# Reading a designed binder against a glycine-rich loop, one substitution at a time

A single lysine, held in a glycine-rich loop, is the most distinctive residue of this site on the bifunctional adenosylcobalamin biosynthesis protein. Loops of this type commonly grip the phosphates of nucleotides. The binder is a small two-helix protein, and its first helix lies across that loop.

Target sequence: MISRDLTFVLGGARSGKSVHAEHLANDSALPVTYIATARVADDAEFSARIAHHRERRPAHWALHEADVDLAGAVTQIDAPGHCILIDCLTLWLANLLCPPDGDGLPVDHYHTHFAAFEAALINARGKIIVVSNEIGLGVVPLGAETRLYVDELGRLNQRIAALSTQVTMMVAGLPLALKTAGGA

Starting binder sequence: NSEEISLLAEEAEELYILIQIAEKEFRKSGSKKALRLIREYARQFDEAFDRMDKAEEEEEREERARQ

This is the structural model for those sequences.
């Protein structure tokens, strides 16, 4: 069994993290499925703006929308010789904890989603690129809900980084390698 | 250019997430600070999209001028 091909790209707003991840996916020369964790909401203005930005991805990439069941999406799509680009974990976590029209999942339920996603990454046969926004320092500490989100994002990012063979932090458009594959 | 548009999209996505977190805080606590942040983030969110739209229009004008 070959080793995991998992790349984790972190960065803040305007860091270039999505552009960098898209370049990595394109440079793989593999068929790519883009997993968007943002659902197009019923808000027509937001929907139109999201659709407009989707035109900037290569037209031949497949698009898969996953708001909650990220593990299922990975398992369904993953294959040898295929590349999955997930953008992003930060919004996925918001879907679990802070959905616009509900109270989110209780802790045992969203931890089940974390475990399932991690298992899907561990069992992956193809190439996977995961993007996360390093938002934690930018969250104003309003109270318990904001503290919970920041804490869970930090734990999730640590767990995904530990599973990853490459970890890159985007700083001011420049990639900083935090973890490199094979010691190379 | 398309890199600036991508950077603005990153900013808009972050603002959207911040809005969701602050809205949950407001629903649970009634915090006036959370409500003020929601309004400010919403303003910044709209501005980021306006800047993206303007950047795309400028890009399209430049493309047409080159043709």
């Amino acid at each position: 069994m070959i080793s995991r091909d998992l790349t984790f790209v972190l960065g803040g707003a305007r860091s270039g993290k999505s552009v960098h991840a898209e370049h990595l996916a394109n440079d793989s020369a593999l068929p790519v499925t883009y997993i968007a964790t943002a659902r197009v909401a019923d808000d027509a203005e937001f929907s139109a703006r999201i659709a407009h930005h989707r035109e900037r991805r290569p037209a031949h990439w497949a698009l898969h929308e996953a708001d909650v069941d990220l593990a299922g999406a990975v398992t369904q799509i993953d294959a040898p010789g295929h590349c999955i680009l997930i953008d992003c974990l930060t919004l996925w976590l918001a879907n679990l904890l802070c959905p616009p029209d509900g109270d989110g999942l209780p802790v045992d339920h969203y931890h089940t989603h974390f475990a399932a996603f991690e298992a899907a990454l561990i069992n992956a046969r193809g190439k996977i690129i995961v993007v996360s926004n390093e938002i934690g320092l930018g969250v104003v500490p309003l109270g318990a809900e904001t503290r919970l989100y920041v804490d869970e994002l930090g734990r999730l990012n640590q767990r995904i980084a530990a599973l990853s063979t490459q970890v890159t932090m985007m700083v001011a458009g420049l990639p900083l390698a935090l973890k490199t594959a094979g010691g190379a | 250019n398309s890199e600036e548009i991508s950077l603005l999209a990153e900013e808009a996505e972050e603002l959207y997430i911040l809005i969701q977190i602050a809205e949950k805080e407001f629903r649970k606590s009634g915090s006036k600070k959370a409500l003020r942040l929601i309004r400010e983030y919403a303003r910044q969110f709209d501005e980021a999209f306006d800047r993206m739209d303007k950047a795309e229009e400028e890009e399209e004008r430049e493309e047409r001028a080159r043709q």

The lysine is the target's K17. In the starting model, the binder's E10 formed a salt bridge with it and hydrogen-bonded to the backbone from R14 to S18. Further along helix 1, I17, L18 and I21 met a greasy patch that included the target's L91, I135 and Y149. Helix 2 added contacts with R49, H52, H53 and R56.

All structures here are predicted, and each verdict on binding is computed from how a structure prediction model scored the interface, not measured. The reference is the starting design until a trial outperforms it; the winner's substitutions then carry forward.

## Trial 1: E13→D

Record: substitution E13→D; predicted standing against the reference: matches it. E13, on helix 1, sat near the target's D87, a like charge. The shorter D13 stayed near D87 but formed a salt bridge with the target's R54. Elsewhere, the binder's L18 lost its packing on I135, while Y16 gained contact with I50. The new attraction may simply have been offset by these other shifts.

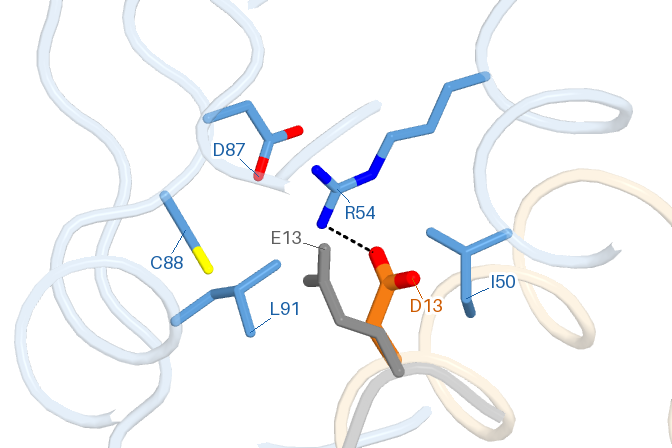
Close-up of E13→D, with the old side chain in gray, the new one in orange and target residues, including R54 and D87, in blue. The close-ups each come from a single predicted structure, whose polar contacts are dashed; the text counts only contacts that most of the models share.

## Trial 2: R51→Q

Introducing R51→Q into the binder was predicted to leave its affinity for the target unchanged. R51, on helix 2, lay close to the target's R14, positive beside positive. Q51 is neutral and made no steady contact with the target. Removing a like-charge pair might be expected to help, so the repulsion here was probably weak.

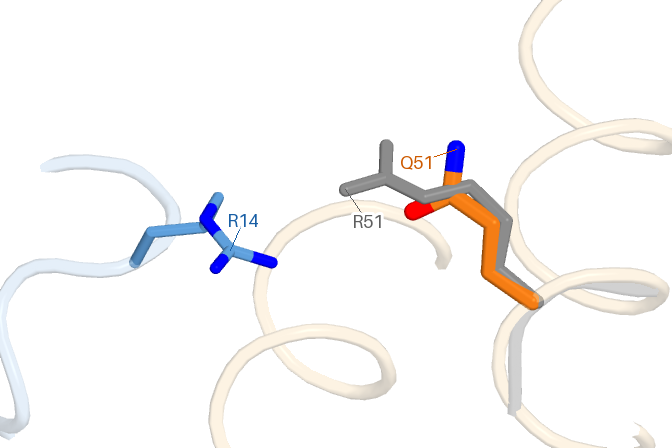
Close-up of R51→Q beside the target's R14.

## Trial 3: E25→F/Y41→W

Change: E25→F/Y41→W. Predicted effect on the binder's hold on the target: much looser. On helix 1, E25 had packed against the target's L142, G143 and E145, and its side chain hydrogen-bonded to the backbone of A144, E145 and T146. Y41, on helix 2, only grazed G138 and V140. The new complex was not modelled confidently enough to read its contacts. Phenylalanine cannot replace E25's hydrogen bonds, which may have contributed, but the two substitutions were not separated.

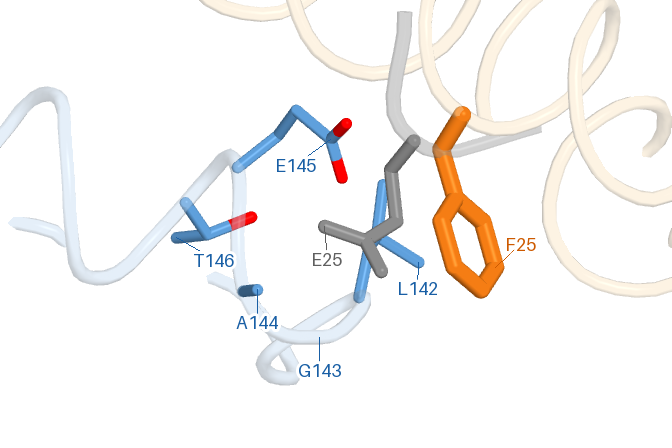
Close-up of E25→F near the target's L142, G143, A144, E145 and T146.

## Trial 4: E14→M

Record: substitution E14→M; predicted standing against the reference: matches it. E14, on helix 1, had hydrogen-bonded to the target's N133 and the backbone of A13, while packing on A13 and I135. M14 kept the packing and lost the hydrogen bonds. The binder's I17 and L18 also lost contact with I135. Methionine's greasy side chain may have made up for the missing polar contacts.

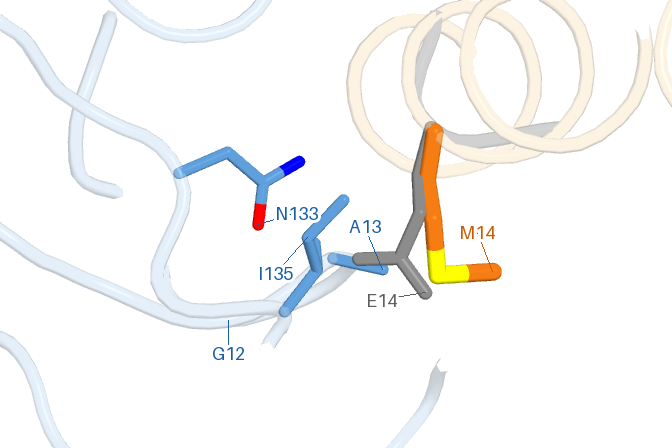
Close-up of E14→M against the target's A13, N133 and I135.

## Trial 5: E59→R

Introducing E59→R into the binder was predicted to leave its affinity for the target unchanged. Near the end of helix 2, E59 had formed a salt bridge with the target's R56; R59 put a like charge there instead. Meanwhile, the binder's Y16 and F45 both gained packing on I50, and I19 gained packing on F46. Those gains may have balanced the lost attraction.

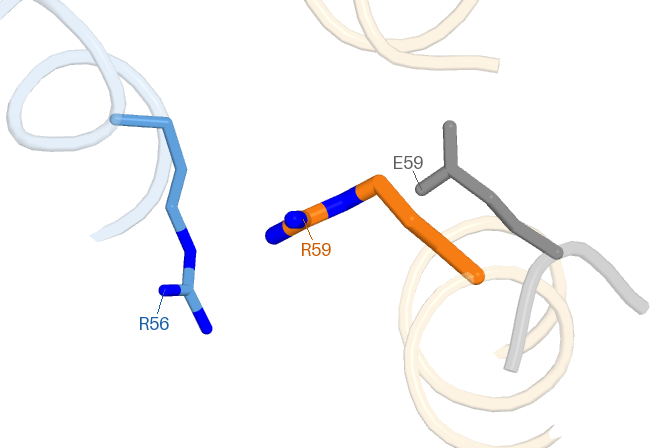
Close-up of E59→R beside the target's R56.

## Trial 6: I5→V/M52→Y

Change: I5→V/M52→Y. Predicted effect on the binder's hold on the target: neither tighter nor looser. On helix 1, V5 still packed on the target's R56, as I5 had. On helix 2, Y52 still packed on H53, as M52 had. The binder's E25 lost one hydrogen bond, to the backbone of A144. With both partners retained, an even result is plausible for the pair.

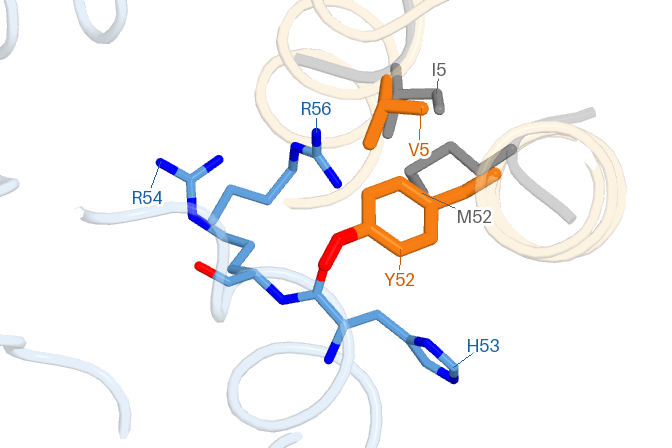
Close-up of I5→V and M52→Y, with the target's H53, R54 and R56.

## Trial 7: Y16→H

Record: substitution Y16→H; predicted standing against the reference: matches it. Y16, on helix 1, had packed on the target's F46 and L91. H16 kept F46 but lost L91. Nearby, the binder's Q20 gained a hydrogen bond to the backbone of C98 and R27 gained one to that of P100, while E25 lost its bond to the backbone of A144. The smaller, more polar ring gave up greasy contact, perhaps repaid by the new polar ones.

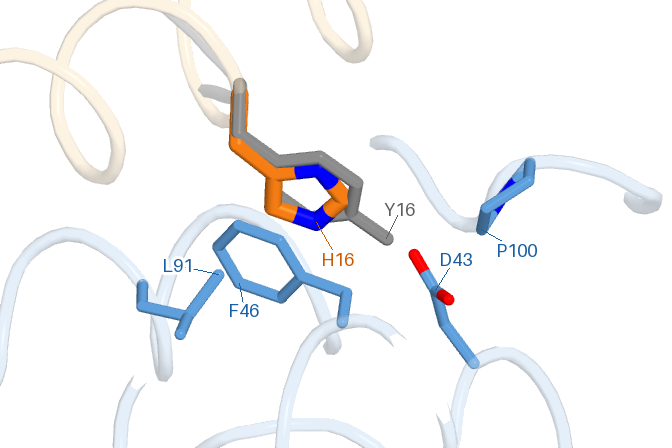
Close-up of Y16→H near the target's D43, F46, L91 and P100.

## Trial 8: E25→T/K28→N

Introducing E25→T/K28→N into the binder was predicted to decrease its affinity for the target. T25 packed only on the target's L142, losing E25's contacts with G143 and E145 and all its backbone hydrogen bonds. N28 hydrogen-bonded to E145 and packed on it, but K28's salt bridge with D103 was gone. The binder's K24 also lost its salt bridge with E145. Both new side chains are shorter and uncharged, which may explain the drop, though their shares are unknown.

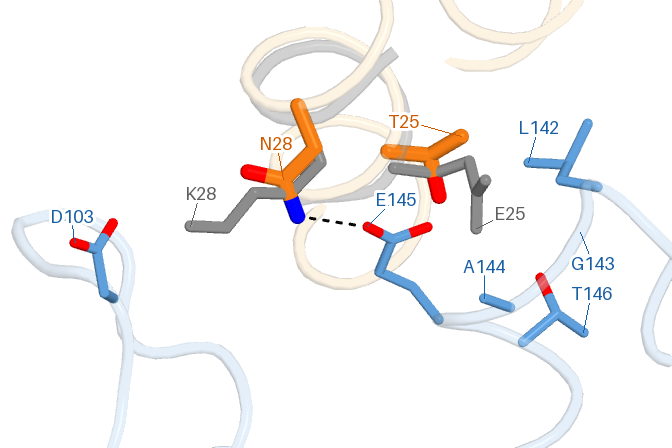
Close-up of E25→T and K28→N, with target residues including D103, L142 and E145.

## Trial 9: I17→W/L37→N

Change: I17→W/L37→N. Predicted effect on the binder's hold on the target: much looser. I17, on helix 1, had packed on the target's T90, L91, A94, I135 and Y149. L37, on helix 2, had packed on V140 and L142. No new contacts could be read with confidence. Tryptophan may be too bulky for I17's crowded setting, and asparagine is a polar swap for a greasy residue; the trial cannot say which mattered more.

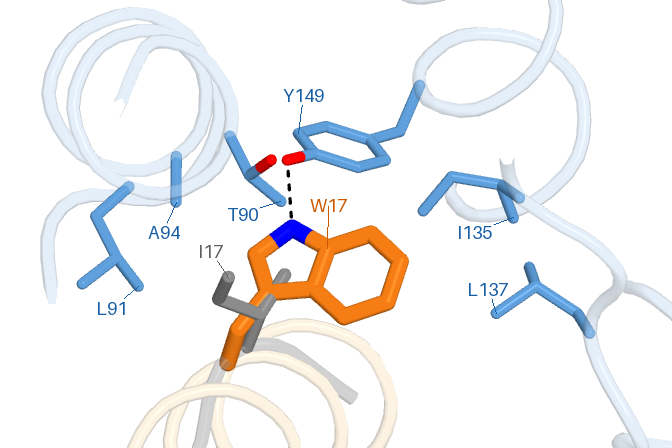
Close-up of I17→W among target residues including T90, L91, I135 and Y149.

## Trial 10: L7→F/E25→D

Record: substitution set L7→F/E25→D; predicted standing against the reference: underperforms it. On helix 1, F7 kept L7's packing on the target's R14 and added G16. D25 kept contact with L142 and E145 but lost G143 and the hydrogen bond to the backbone of A144, while gaining one to the side chain of T146. The salt bridge with D103 passed from the binder's K28 to R27. Aspartate's shorter reach is a possible cause, but L7→F was not tested apart.

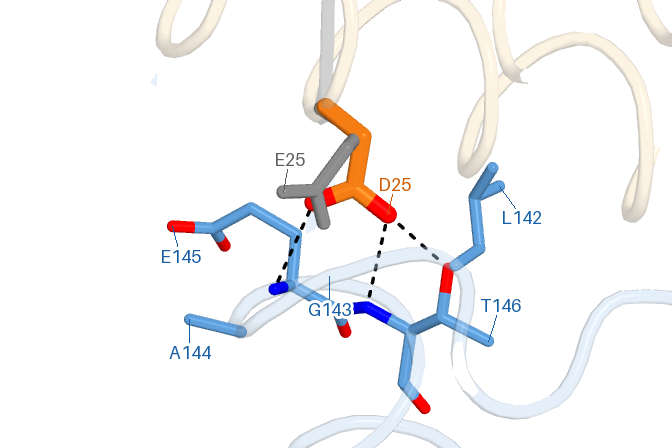
Close-up of E25→D along the target's stretch from L142 to T146.

## Trial 11: F49→W/M52→Y

Introducing F49→W/M52→Y into the binder was predicted to increase its affinity for the target. On helix 2, F49 had packed on the target's R49; W49 packed on R49 and I50. M52 had packed on H53; Y52 packed on H52 and H53 and hydrogen-bonded to H53. The binder's S2 also gained a hydrogen bond to R56. Larger aromatic surface probably helped. M52→Y had shown no gain alongside I5→V, which hints at a role for W49 without proving it. Both substitutions carried forward into a new reference.

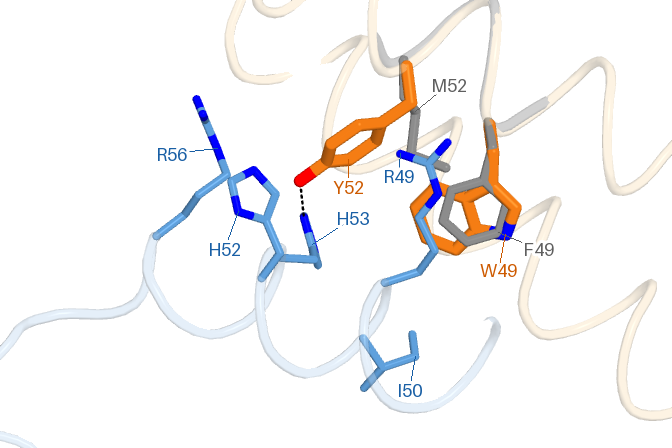
Close-up of F49→W and M52→Y around the target's R49, I50, H52, H53 and R56.

## Trial 12: Q20→M

Change: Q20→M. Predicted effect on the binder's hold on the target: tighter. On helix 1, Q20 had packed on the target's P100. M20 packed on L91, A94 and C98 instead, although the binder's Y16 lost its own contact with L91. A greasy, flexible side chain probably suits this largely nonpolar patch better than a polar amide. Q20→M joined F49→W and M52→Y in the reference.

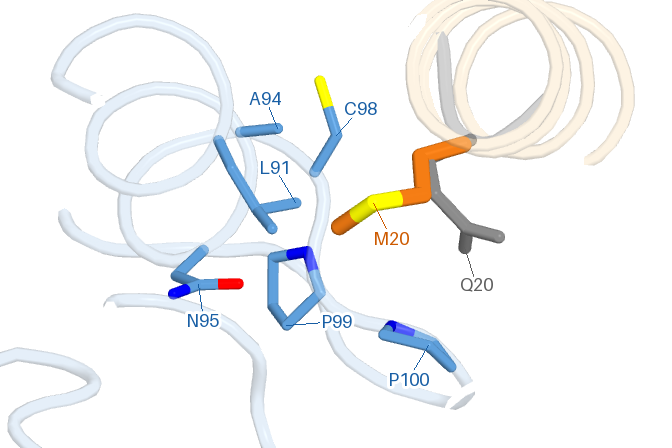
Close-up of Q20→M over the target's L91, A94, C98 and P100.

## Trial 13: A22→V/E25→D

Record: substitution set A22→V/E25→D; predicted standing against the reference: underperforms it. On helix 1, V22 packed on the target's L142, which A22 had only skimmed. D25 lost E25's packing on L142 and T146 but kept the hydrogen bonds to the backbone of E145 and T146, and added one to T146's side chain. The binder's K28 lost its salt bridge with D103, and L37 its packing on V140. The shorter acid may again have been the weak point, though the pair was not separated.

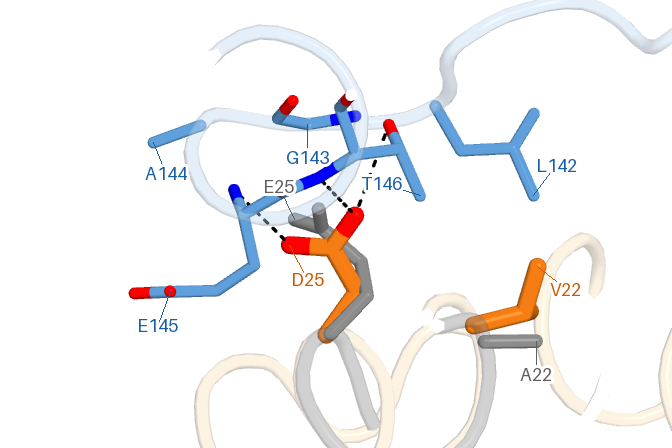
Close-up of A22→V and E25→D near the target's L142, G143, A144, E145 and T146.

## Trial 14: K24→R/A34→E

Introducing K24→R/A34→E into the binder was predicted to decrease its affinity for the target greatly. K24, on helix 1, had a salt bridge with the target's E145 and hydrogen bonds to the backbone of L97 and D103. R24 formed salt bridges with both D103 and E145 and bonded to the backbone of G102 instead. On helix 2, E34 made no steady contact. The binder's K28 lost its salt bridge with D103, and K33 its packing on L142. These modest losses do not explain so large a fall.

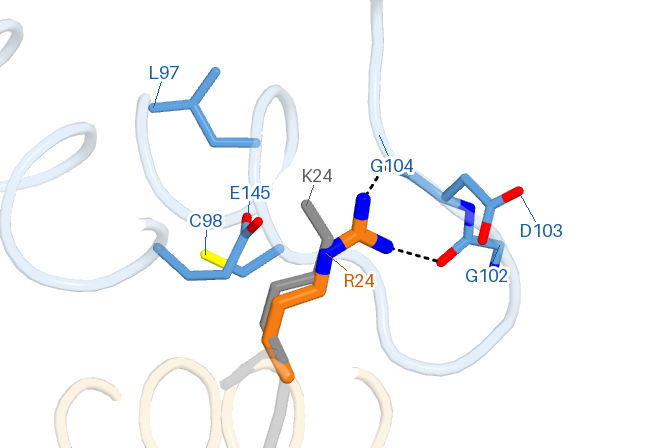
Close-up of K24→R near the target's L97, C98, G102, D103 and E145.

## Trial 15: L18→I/I21→L

Change: L18→I/I21→L. Predicted effect on the binder's hold on the target: looser. On helix 1, L18 had packed on the target's I135 and V139; I18 made no steady contact. I21 had packed on T146 and Y149; L21 kept Y149, lost T146 and gained C98. Leucine and isoleucine are equally greasy and the same size, so their different shapes probably mattered, though which swap cost more is unknown.

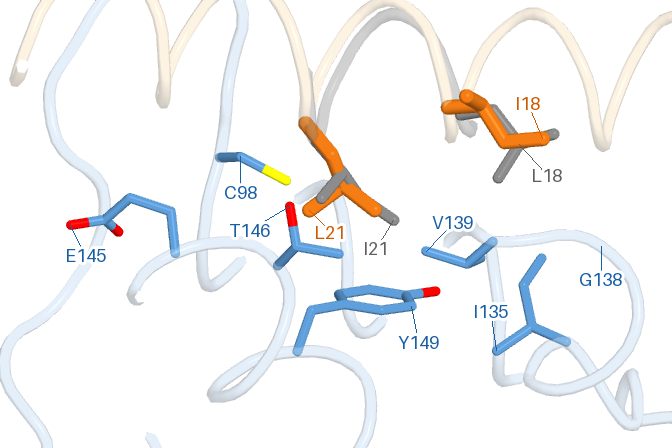
Close-up of L18→I and I21→L, with target residues including C98, I135, V139, T146 and Y149.

## The best design: F49→W/M52→Y/Q20→M

The best design was the reference set in trial 12, carrying three substitutions and predicted to bind far better than the start.

Final binder sequence: NSEEISLLAEEAEELYILIMIAEKEFRKSGSKKALRLIREYARQFDEAWDRYDKAEEEEEREERARQ

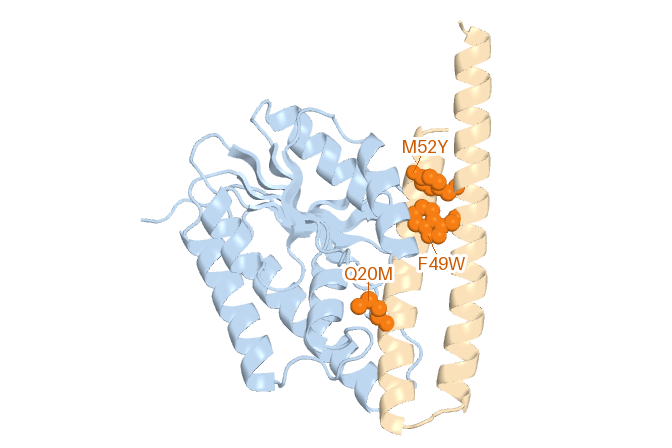
The whole final complex, with the target in pale blue, the binder in pale orange and the side chains that differ from the start as orange spheres.

## What this target wants from a binder

The predictions favor a greasy stripe on helix 1. Methionine at position 20 is the clearest single gain, set against the target's L91, A94 and C98. I17, L18 and I21 are best left alone, since the trials that changed them lost ground, although always in pairs.

On helix 2, large aromatics at positions 49 and 52 are favored together beside the target's R49, I50, H52 and H53. Their separate shares remain open.

At position 25, the predictions favor keeping glutamate, long enough to pack along L142 to T146 and bond to the backbone there. Phenylalanine, threonine and aspartate all appeared in weaker designs, each time with another substitution. Keeping lysines at 24 and 28, near D103 and E145, is also the safer choice, with the same caveat.

Charge alone is a poor guide. Changes at 13, 14, 51 and 59 altered charged contacts without moving the prediction, so effort is better spent on fit to the greasy patch and the aromatic corner. E10, facing K17, was never varied, so its importance is suggested only by its many modelled contacts.